Researcher: The target is an N-acetyltransferase family protein from Symbiobacterium.
Target sequence: MVRVRAYRPAELPLVLARGVASARDQLVGRERPHACGGALERQFHEMYRLVLSVPDSALLVAELAGPPPPGAPDGALAGHVLLLPQGNPFTGAPEVVVMDIWVHPALRGRGIGTRLLAAAEAHARRIGARGLVAQIALHNGASLALFRRSGFVQERVVVGKGW
Starting binder sequence: MLNKNQIEYVAKVIAKIASEWAREEGRKARFSEVLAKAREYFSMFGVYVEEEELERIVRKVYKEVQ
Everything said here about structures and outcomes is computed: each verdict rests on how a structure prediction model scores the interface, not on a laboratory assay. The first design makes two replacements in the binder, Trp21Phe on helix 1 and Phe45Glu on helix 2. How does it compare with the start?

Modeller: It comes out far behind in the prediction, and the binder no longer settles confidently on the target. In the starting design, Trp21 lies against the target's Arg42, while Phe45 sits among the target's Leu50, Val51, Val54 and Leu84. Phe21 remains aromatic, so the likelier problem is Glu45, which brings a charge to a greasy patch, though the pair doesn't prove it. The start remains the working design.

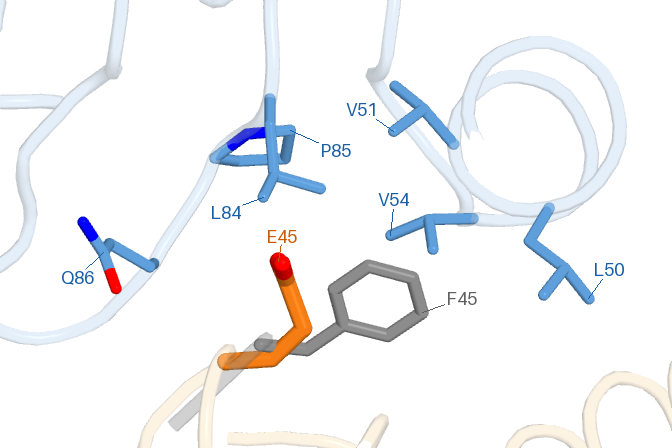
Phe45Glu laid onto the earlier design's pose, with the old side chain gray, the new one orange and the target's residues, including Leu50, Val54 and Leu84, blue. The close-ups each come from a single predicted structure, whose polar contacts are dashed; the text goes by what most predictions agree on, which may be fewer bonds.

Researcher: Next is Leu2Tyr+Tyr41Lys, one replacement in the loop before helix 1 and one on helix 2. What happens?

Modeller: Predicted binding is stronger, so both replacements carry forward. Leu2 touches only the target's Pro55; Tyr2 also reaches Val54, perhaps because it is larger. Tyr41 hydrogen-bonds to the target's Gln43 and Glu46 and packs against Glu46 and Leu50, whereas Lys41 keeps only Leu50. Elsewhere, binder Glu24 gains a salt bridge with target Arg42, and Lys37 loses one with Glu46. The prediction doesn't say which replacement helps.

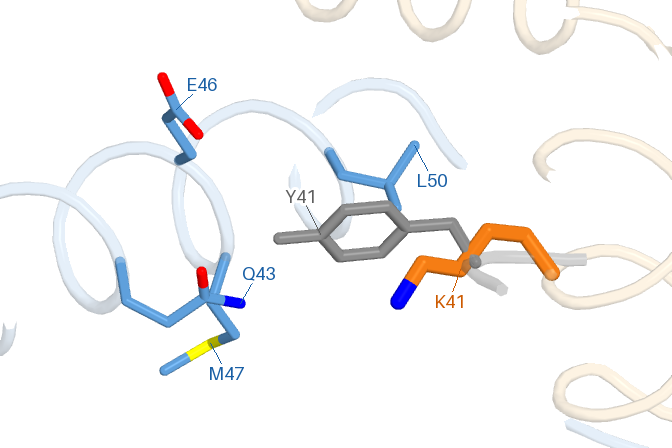
Tyr41Lys beside the target's Gln43, Glu46, Met47 and Leu50.

Researcher: On that design, try Ile17Leu+Met44Phe. Position 17 is on helix 1 and position 44 on helix 2. Does either matter?

Modeller: Together they make almost no difference in silico, and the working design stays as it is. Leu17 keeps the contacts Ile17 has with the target's Glu46 and Arg49, as expected for two greasy side chains of equal size. Met44 only grazes the target's Gln86, while Phe44 packs against Leu84 and its backbone hydrogen-bonds to Gln86. Those added contacts bring no predicted gain in this pairing.

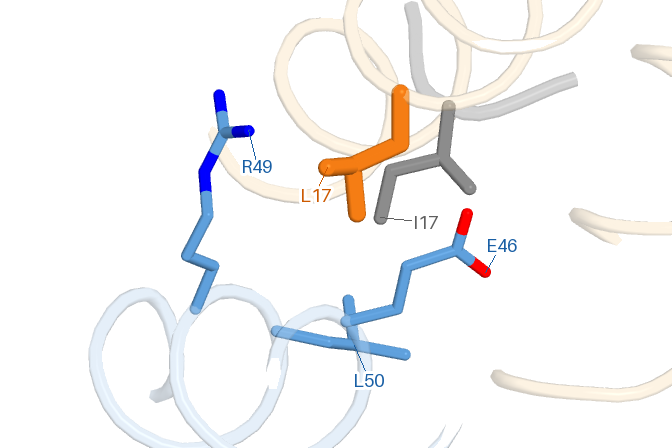
Ile17Leu beside the target's Glu46, Arg49 and Leu50.

Researcher: What about Lys16Ala+Lys41Asp, which removes a positive charge from each helix?

Modeller: This design underperforms in silico, and neither replacement is kept. Position 16 makes only slight contact with the target's Arg49 before and after. At position 41, Lys packs against the target's Leu50, but Asp scarcely meets it. A plausible reason is that Asp is too short to cover Leu50 as the longer Lys does, though the Ala16 change may contribute too.

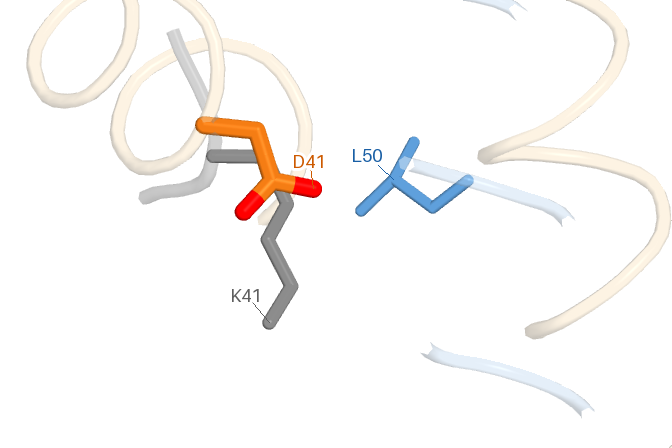
Lys41Asp beside the target's Leu50.

Researcher: Take Tyr9Arg+Lys41Ile, then. Tyr9 is near the start of helix 1. Does Arg suit that spot, and Ile position 41?

Modeller: The pair comes out behind in the prediction, so Tyr9 and Lys41 stay. Tyr9 packs against the target's Ser53; Arg9 makes only loose contact with Ser53 and Pro55. Ile41 still covers the target's Leu50, so that contact alone doesn't account for the result. Binder Val10 gains Val54, but Ile14 loses Leu50. Perhaps the charged Arg suits this largely uncharged edge less well than an aromatic ring.

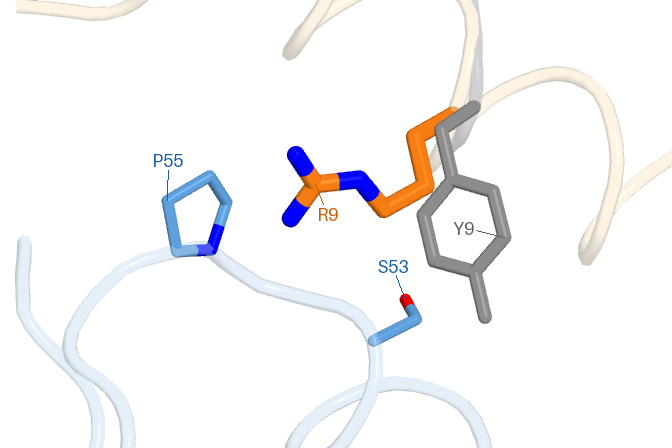
Tyr9Arg beside the target's Ser53 and Pro55.

Researcher: Now two neighbours on helix 2 change together: Met44Phe+Phe45Leu. What does the prediction say?

Modeller: Predicted binding is stronger, and the working design takes both. Met44 barely meets the target's Gln86, while Phe44 packs on Leu50 and Leu84 and makes a backbone hydrogen bond to Gln86. Leu45 holds on to Val54 and Leu84 but gives up Phe45's contact with Leu50 and its backbone pairing with Gly87. Binder Val13 also loses Leu50. One reading is that a large ring at 44 sits well beside a smaller greasy side chain at 45.

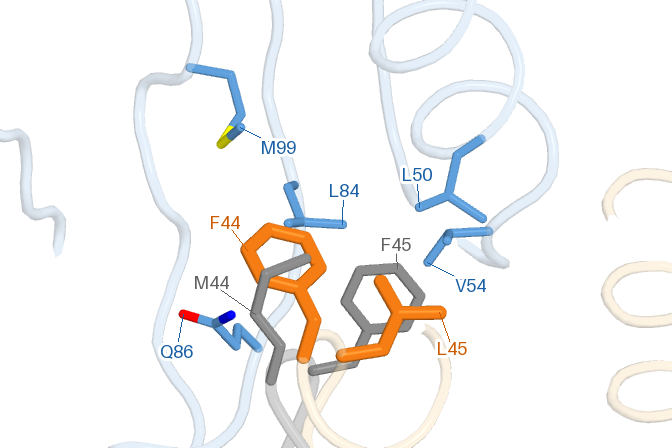
Met44Phe and Phe45Leu beside the target's Leu50, Val54, Leu84, Gln86 and Met99.

Researcher: Back to the middle of helix 1, with Ile14Leu+Ile17Gln. Can this stretch take those replacements?

Modeller: The design falls far behind in the prediction, with no reliable placement on the target, so both Ile residues remain. Before the change, Ile14 packs on the target's Leu50, and Ile17 lies against Glu46 and Arg49. Leu14 is still greasy, so polar Gln17 is the likelier culprit. That is an inference, because the two were not tried apart.

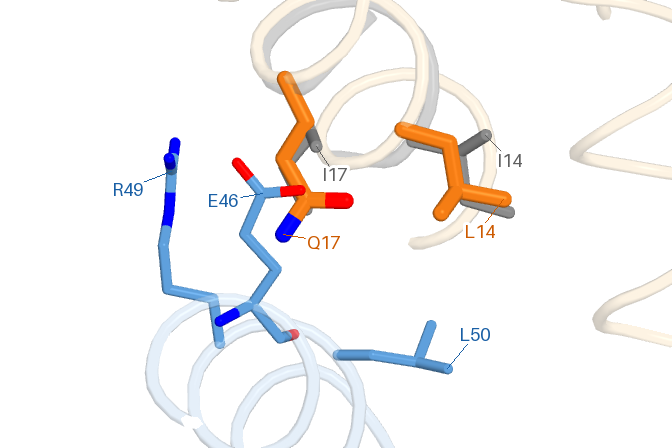
Ile14Leu and Ile17Gln laid onto the earlier design's pose, near the target's Glu46, Arg49 and Leu50.

Researcher: What if helix 1 changes by Val10Ile+Lys16Glu? The first adds a little bulk, and the second reverses a charge.

Modeller: This one comes out far ahead in the prediction, and both replacements join the working design. Val10 packs on the target's Ser53; the slightly larger Ile10 covers Val54 as well. Position 16 still only brushes the target's Arg49, although Glu now offers it an opposite charge. Around them, Tyr2 packs on Val54, Val13 on Arg49 and Ile17 on Leu50, while Phe44 lets go of Leu84. The gain belongs to the pair.

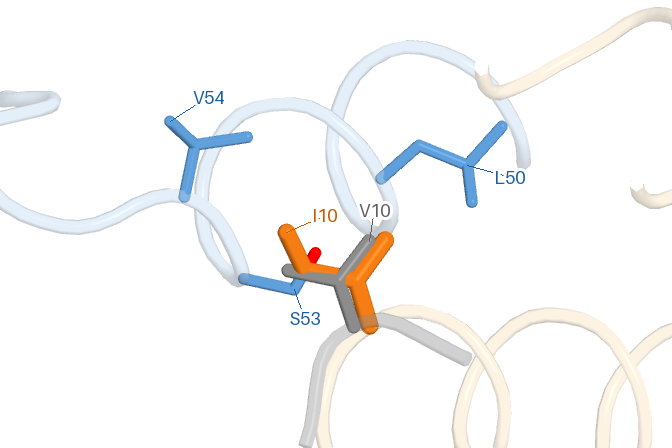
Val10Ile beside the target's Leu50, Ser53 and Val54.

Researcher: Consider Trp21Tyr+Leu45Phe. The second restores the starting residue at 45, but now beside Phe44. Does it still fit?

Modeller: Predicted binding is far weaker, and the working design keeps Trp21 and Leu45. Tyr21 stays against the target's Arg42 and exchanges packing on Glu46 for a hydrogen bond. Phe45 keeps Leu50, Val54 and Leu84 but loses Val51 and the backbone hydrogen bond to Gln86 that Leu45 makes. Binder Ile10 also loses Ser53 and Val54, and Phe44 loses Met47. Two bulky rings side by side may crowd this patch.

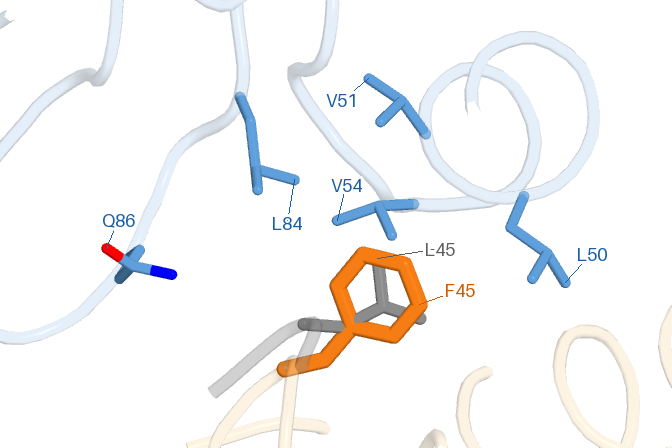
Leu45Phe beside the target's Leu50, Val51, Val54, Leu84 and Gln86.

Researcher: Next, Trp21Glu+Lys37Phe puts a negative charge on helix 1 and a ring on helix 2, both near the target's Glu46. What is the outcome?

Modeller: It outperforms the working design in silico, so both are carried forward. The contacts don't explain why. Trp21 packs on the target's Arg42 and Glu46, whereas Glu21 sits close to Glu46, a like charge. Lys37 has a salt bridge with Glu46, and Phe37 merely grazes it. Binder Ile14 also loses Leu50. On paper the interface gives things up, so the advantage must come from something these contacts don't show.

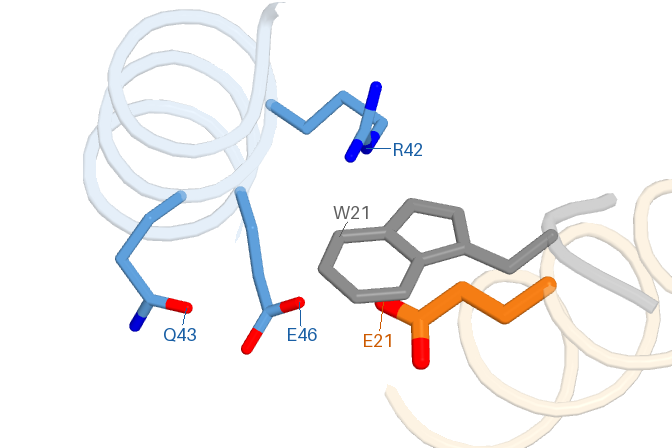
Trp21Glu beside the target's Arg42, Gln43 and Glu46.

Researcher: Try Lys41Tyr+Leu45Phe, which returns two helix 2 positions to their starting residues. How does it fare?

Modeller: It comes out far behind in the prediction, and the complex has no dependable pose. Lys41 and Leu45 stay. In the working design, Lys41 forms a salt bridge with the target's Glu46 and packs on Leu50; uncharged Tyr cannot supply that bridge. Leu45 covers Leu50, Val51, Val54 and Leu84, and its backbone hydrogen-bonds to Gln86. Either loss could matter, and this pair doesn't separate them.

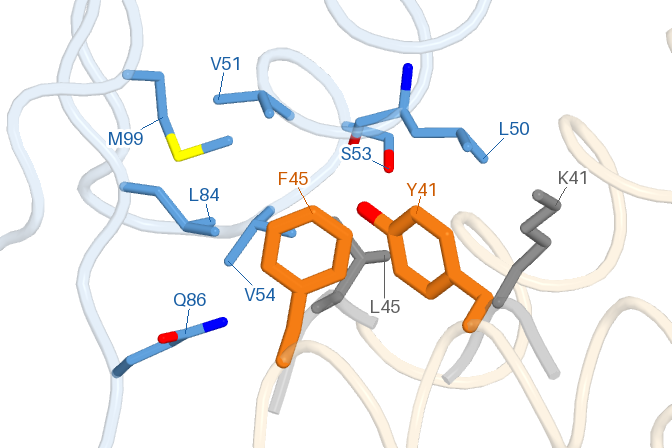
Lys41Tyr and Leu45Phe laid onto the earlier design's pose, near target residues including Leu50, Val54, Leu84 and Gln86.

Researcher: What does Glu24Val+Leu45Ser do, with one replacement late in helix 1 and the other in the greasy patch?

Modeller: Predicted binding is far weaker, again without a trustworthy placement, and neither replacement is kept. Glu24 has only slight contact with the target's Arg42, so little is visibly at stake there. Leu45 is in the thick of the interface, against Leu50, Val51, Val54 and Leu84. Ser is small and polar, so it probably leaves that patch poorly covered.

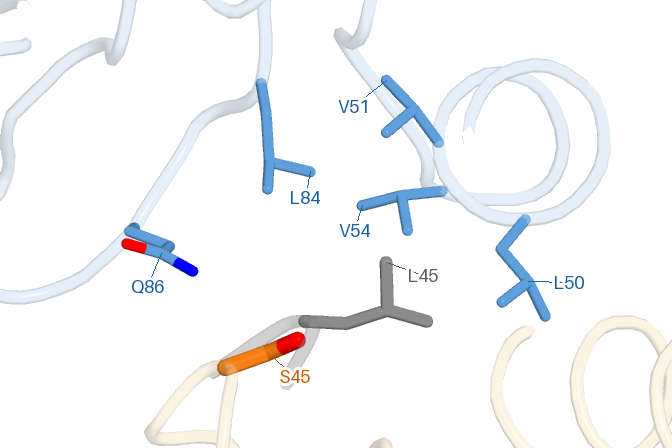
Leu45Ser laid onto the earlier design's pose, near the target's Leu50, Val51, Val54, Leu84 and Gln86.

Researcher: And Ile17Gln+Leu45Phe, one replacement on each helix?

Modeller: This design underperforms by a wide margin in silico, and its pose isn't credible. Both original residues stay. Ile17 packs on the target's Glu46, Arg49 and Leu50, and Gln is a polar stand-in for that greasy side chain. Phe45 is greasy but bulkier than Leu beside Phe44. Both replacements also appear in other designs that fall far behind, yet never alone, so the blame stays shared.

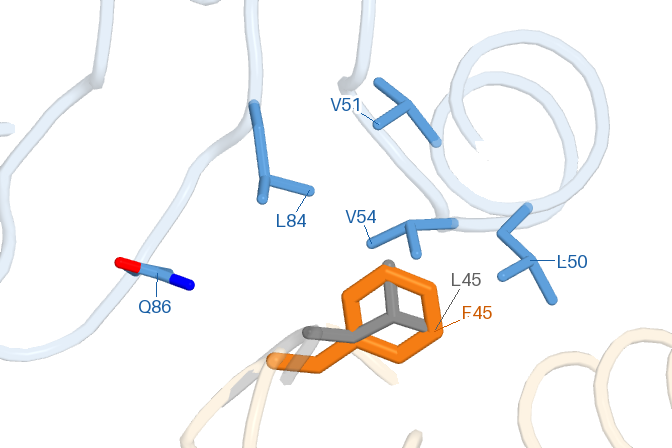
Leu45Phe laid onto the earlier design's pose, near the target's Leu50, Val51, Val54, Leu84 and Gln86.

Researcher: Now Glu16Ala+Phe37Trp, which drops a charge on helix 1 and enlarges a ring on helix 2. Which way does it go?

Modeller: It comes out behind in the prediction, so Glu16 and Phe37 remain. In the working design Glu16 forms a salt bridge with the target's Arg49, and Ala16 hardly meets that residue. Trp37 does gain packing on the target's Glu46, where Phe37 has only a glancing contact. The likely reading is that losing the opposite-charge pair costs more than the larger ring returns.

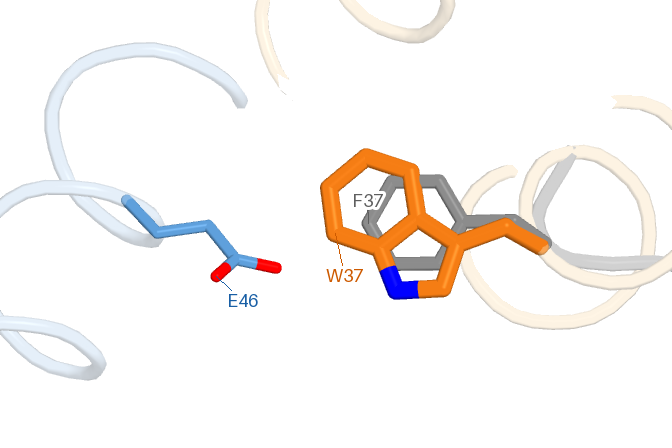
Phe37Trp beside the target's Glu46.

Researcher: Glu16Ser+Leu45Phe tests position 16 with a small polar residue and puts Phe at 45. What follows?

Modeller: Predicted binding is far weaker, and the working design is unchanged. Ser16, like Ala16, loses the salt bridge with the target's Arg49. Phe45 gives up Val51 and the backbone hydrogen bond to Gln86, while Ile10 loses Ser53 and Phe44 loses Met47. Because the Ala16 design falls behind by less, Phe45 may carry much of this larger drop, though the partners differ.

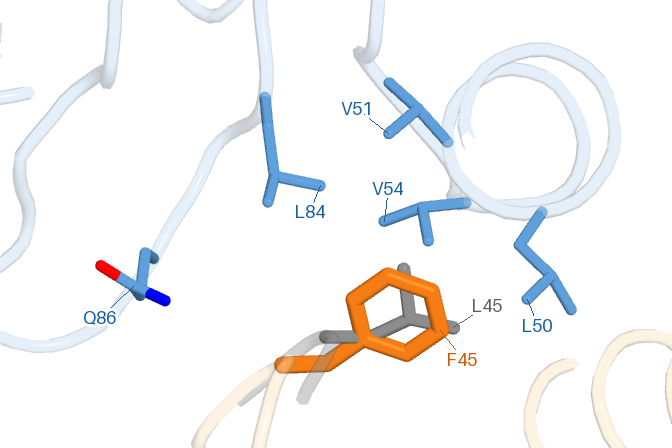
Leu45Phe beside the target's Leu50, Val51, Val54, Leu84 and Gln86.

Researcher: Consider Tyr2Asp+Leu45Thr, with one replacement in the opening loop and one on helix 2. Does the interface tolerate them?

Modeller: The design falls far behind in the prediction, and its placement is not confident. Tyr2 and Leu45 stay. Tyr2 packs on the target's Val54 and Pro55, where a small charged Asp offers little greasy surface. Thr45 is smaller and more polar than Leu, a poor match for Leu50, Val51, Val54 and Leu84. Either could be responsible.

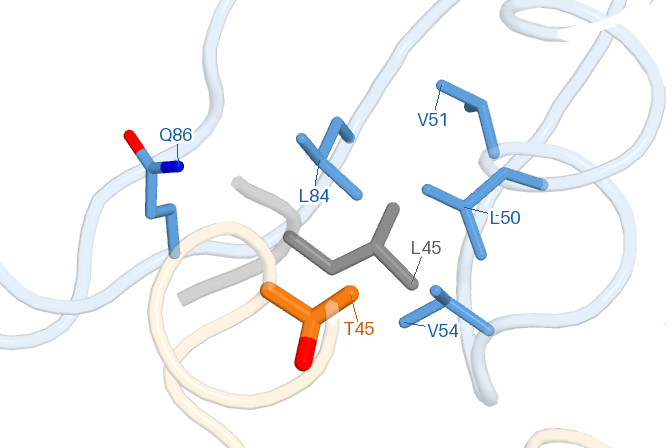
Leu45Thr laid onto the earlier design's pose, near the target's Leu50, Val51, Val54, Leu84 and Gln86.

Researcher: Which design is best overall?

Modeller: The working design, unchanged since Trp21Glu+Lys37Phe joined it, is the best of all and comes out far ahead of the start in silico. It carries Leu2Tyr, Val10Ile, Lys16Glu, Trp21Glu, Lys37Phe, Tyr41Lys, Met44Phe and Phe45Leu.
Final binder sequence: MYNKNQIEYIAKVIAEIASEEAREEGRKARFSEVLAFAREKFSFLGVYVEEEELERIVRKVYKEVQ

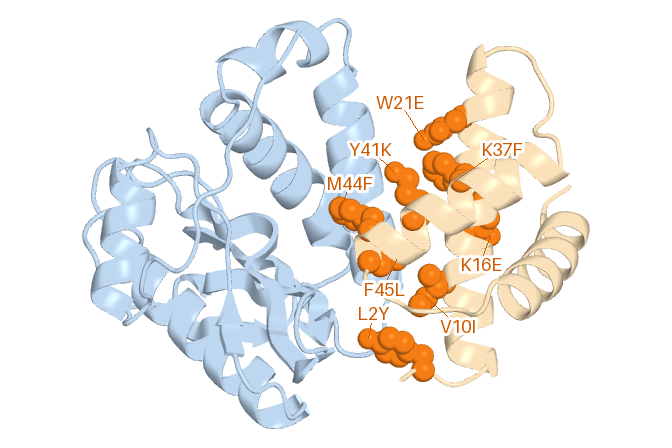
The whole final complex, with the target pale blue, the binder pale orange and the side chains that differ from the start shown as orange spheres.

Researcher: What, then, does this target want from a binder?

Modeller: The predictions favor a greasy core with charges placed around it. Position 45 matters most: Leu covers the target's Leu50, Val51, Val54 and Leu84, while every design with Glu, Ser or Thr there falls far behind. Phe serves in the start beside Met44, but every design that puts it beside Phe44 does badly. At 17, keep a greasy side chain; Leu roughly matches Ile, whereas both designs with Gln fail badly. Tyr2, Tyr9 and Ile10 suit the edge formed by Ser53, Val54 and Pro55, and the designs with Asp2 or Arg9 lose ground.

For charge, Glu16 and Glu20 pair with the target's Arg49, and Lys41 pairs with Glu46 while covering Leu50. Designs that remove Glu16 or replace Lys41 come out behind. Position 21 is less clear, since Glu arrives in a winning pair despite sitting near Glu46. So avoid polar or charged side chains in the greasy patch, and avoid giving up those charge pairs. Because the replacements always come in pairs, each lesson is a strong hint rather than an isolated effect.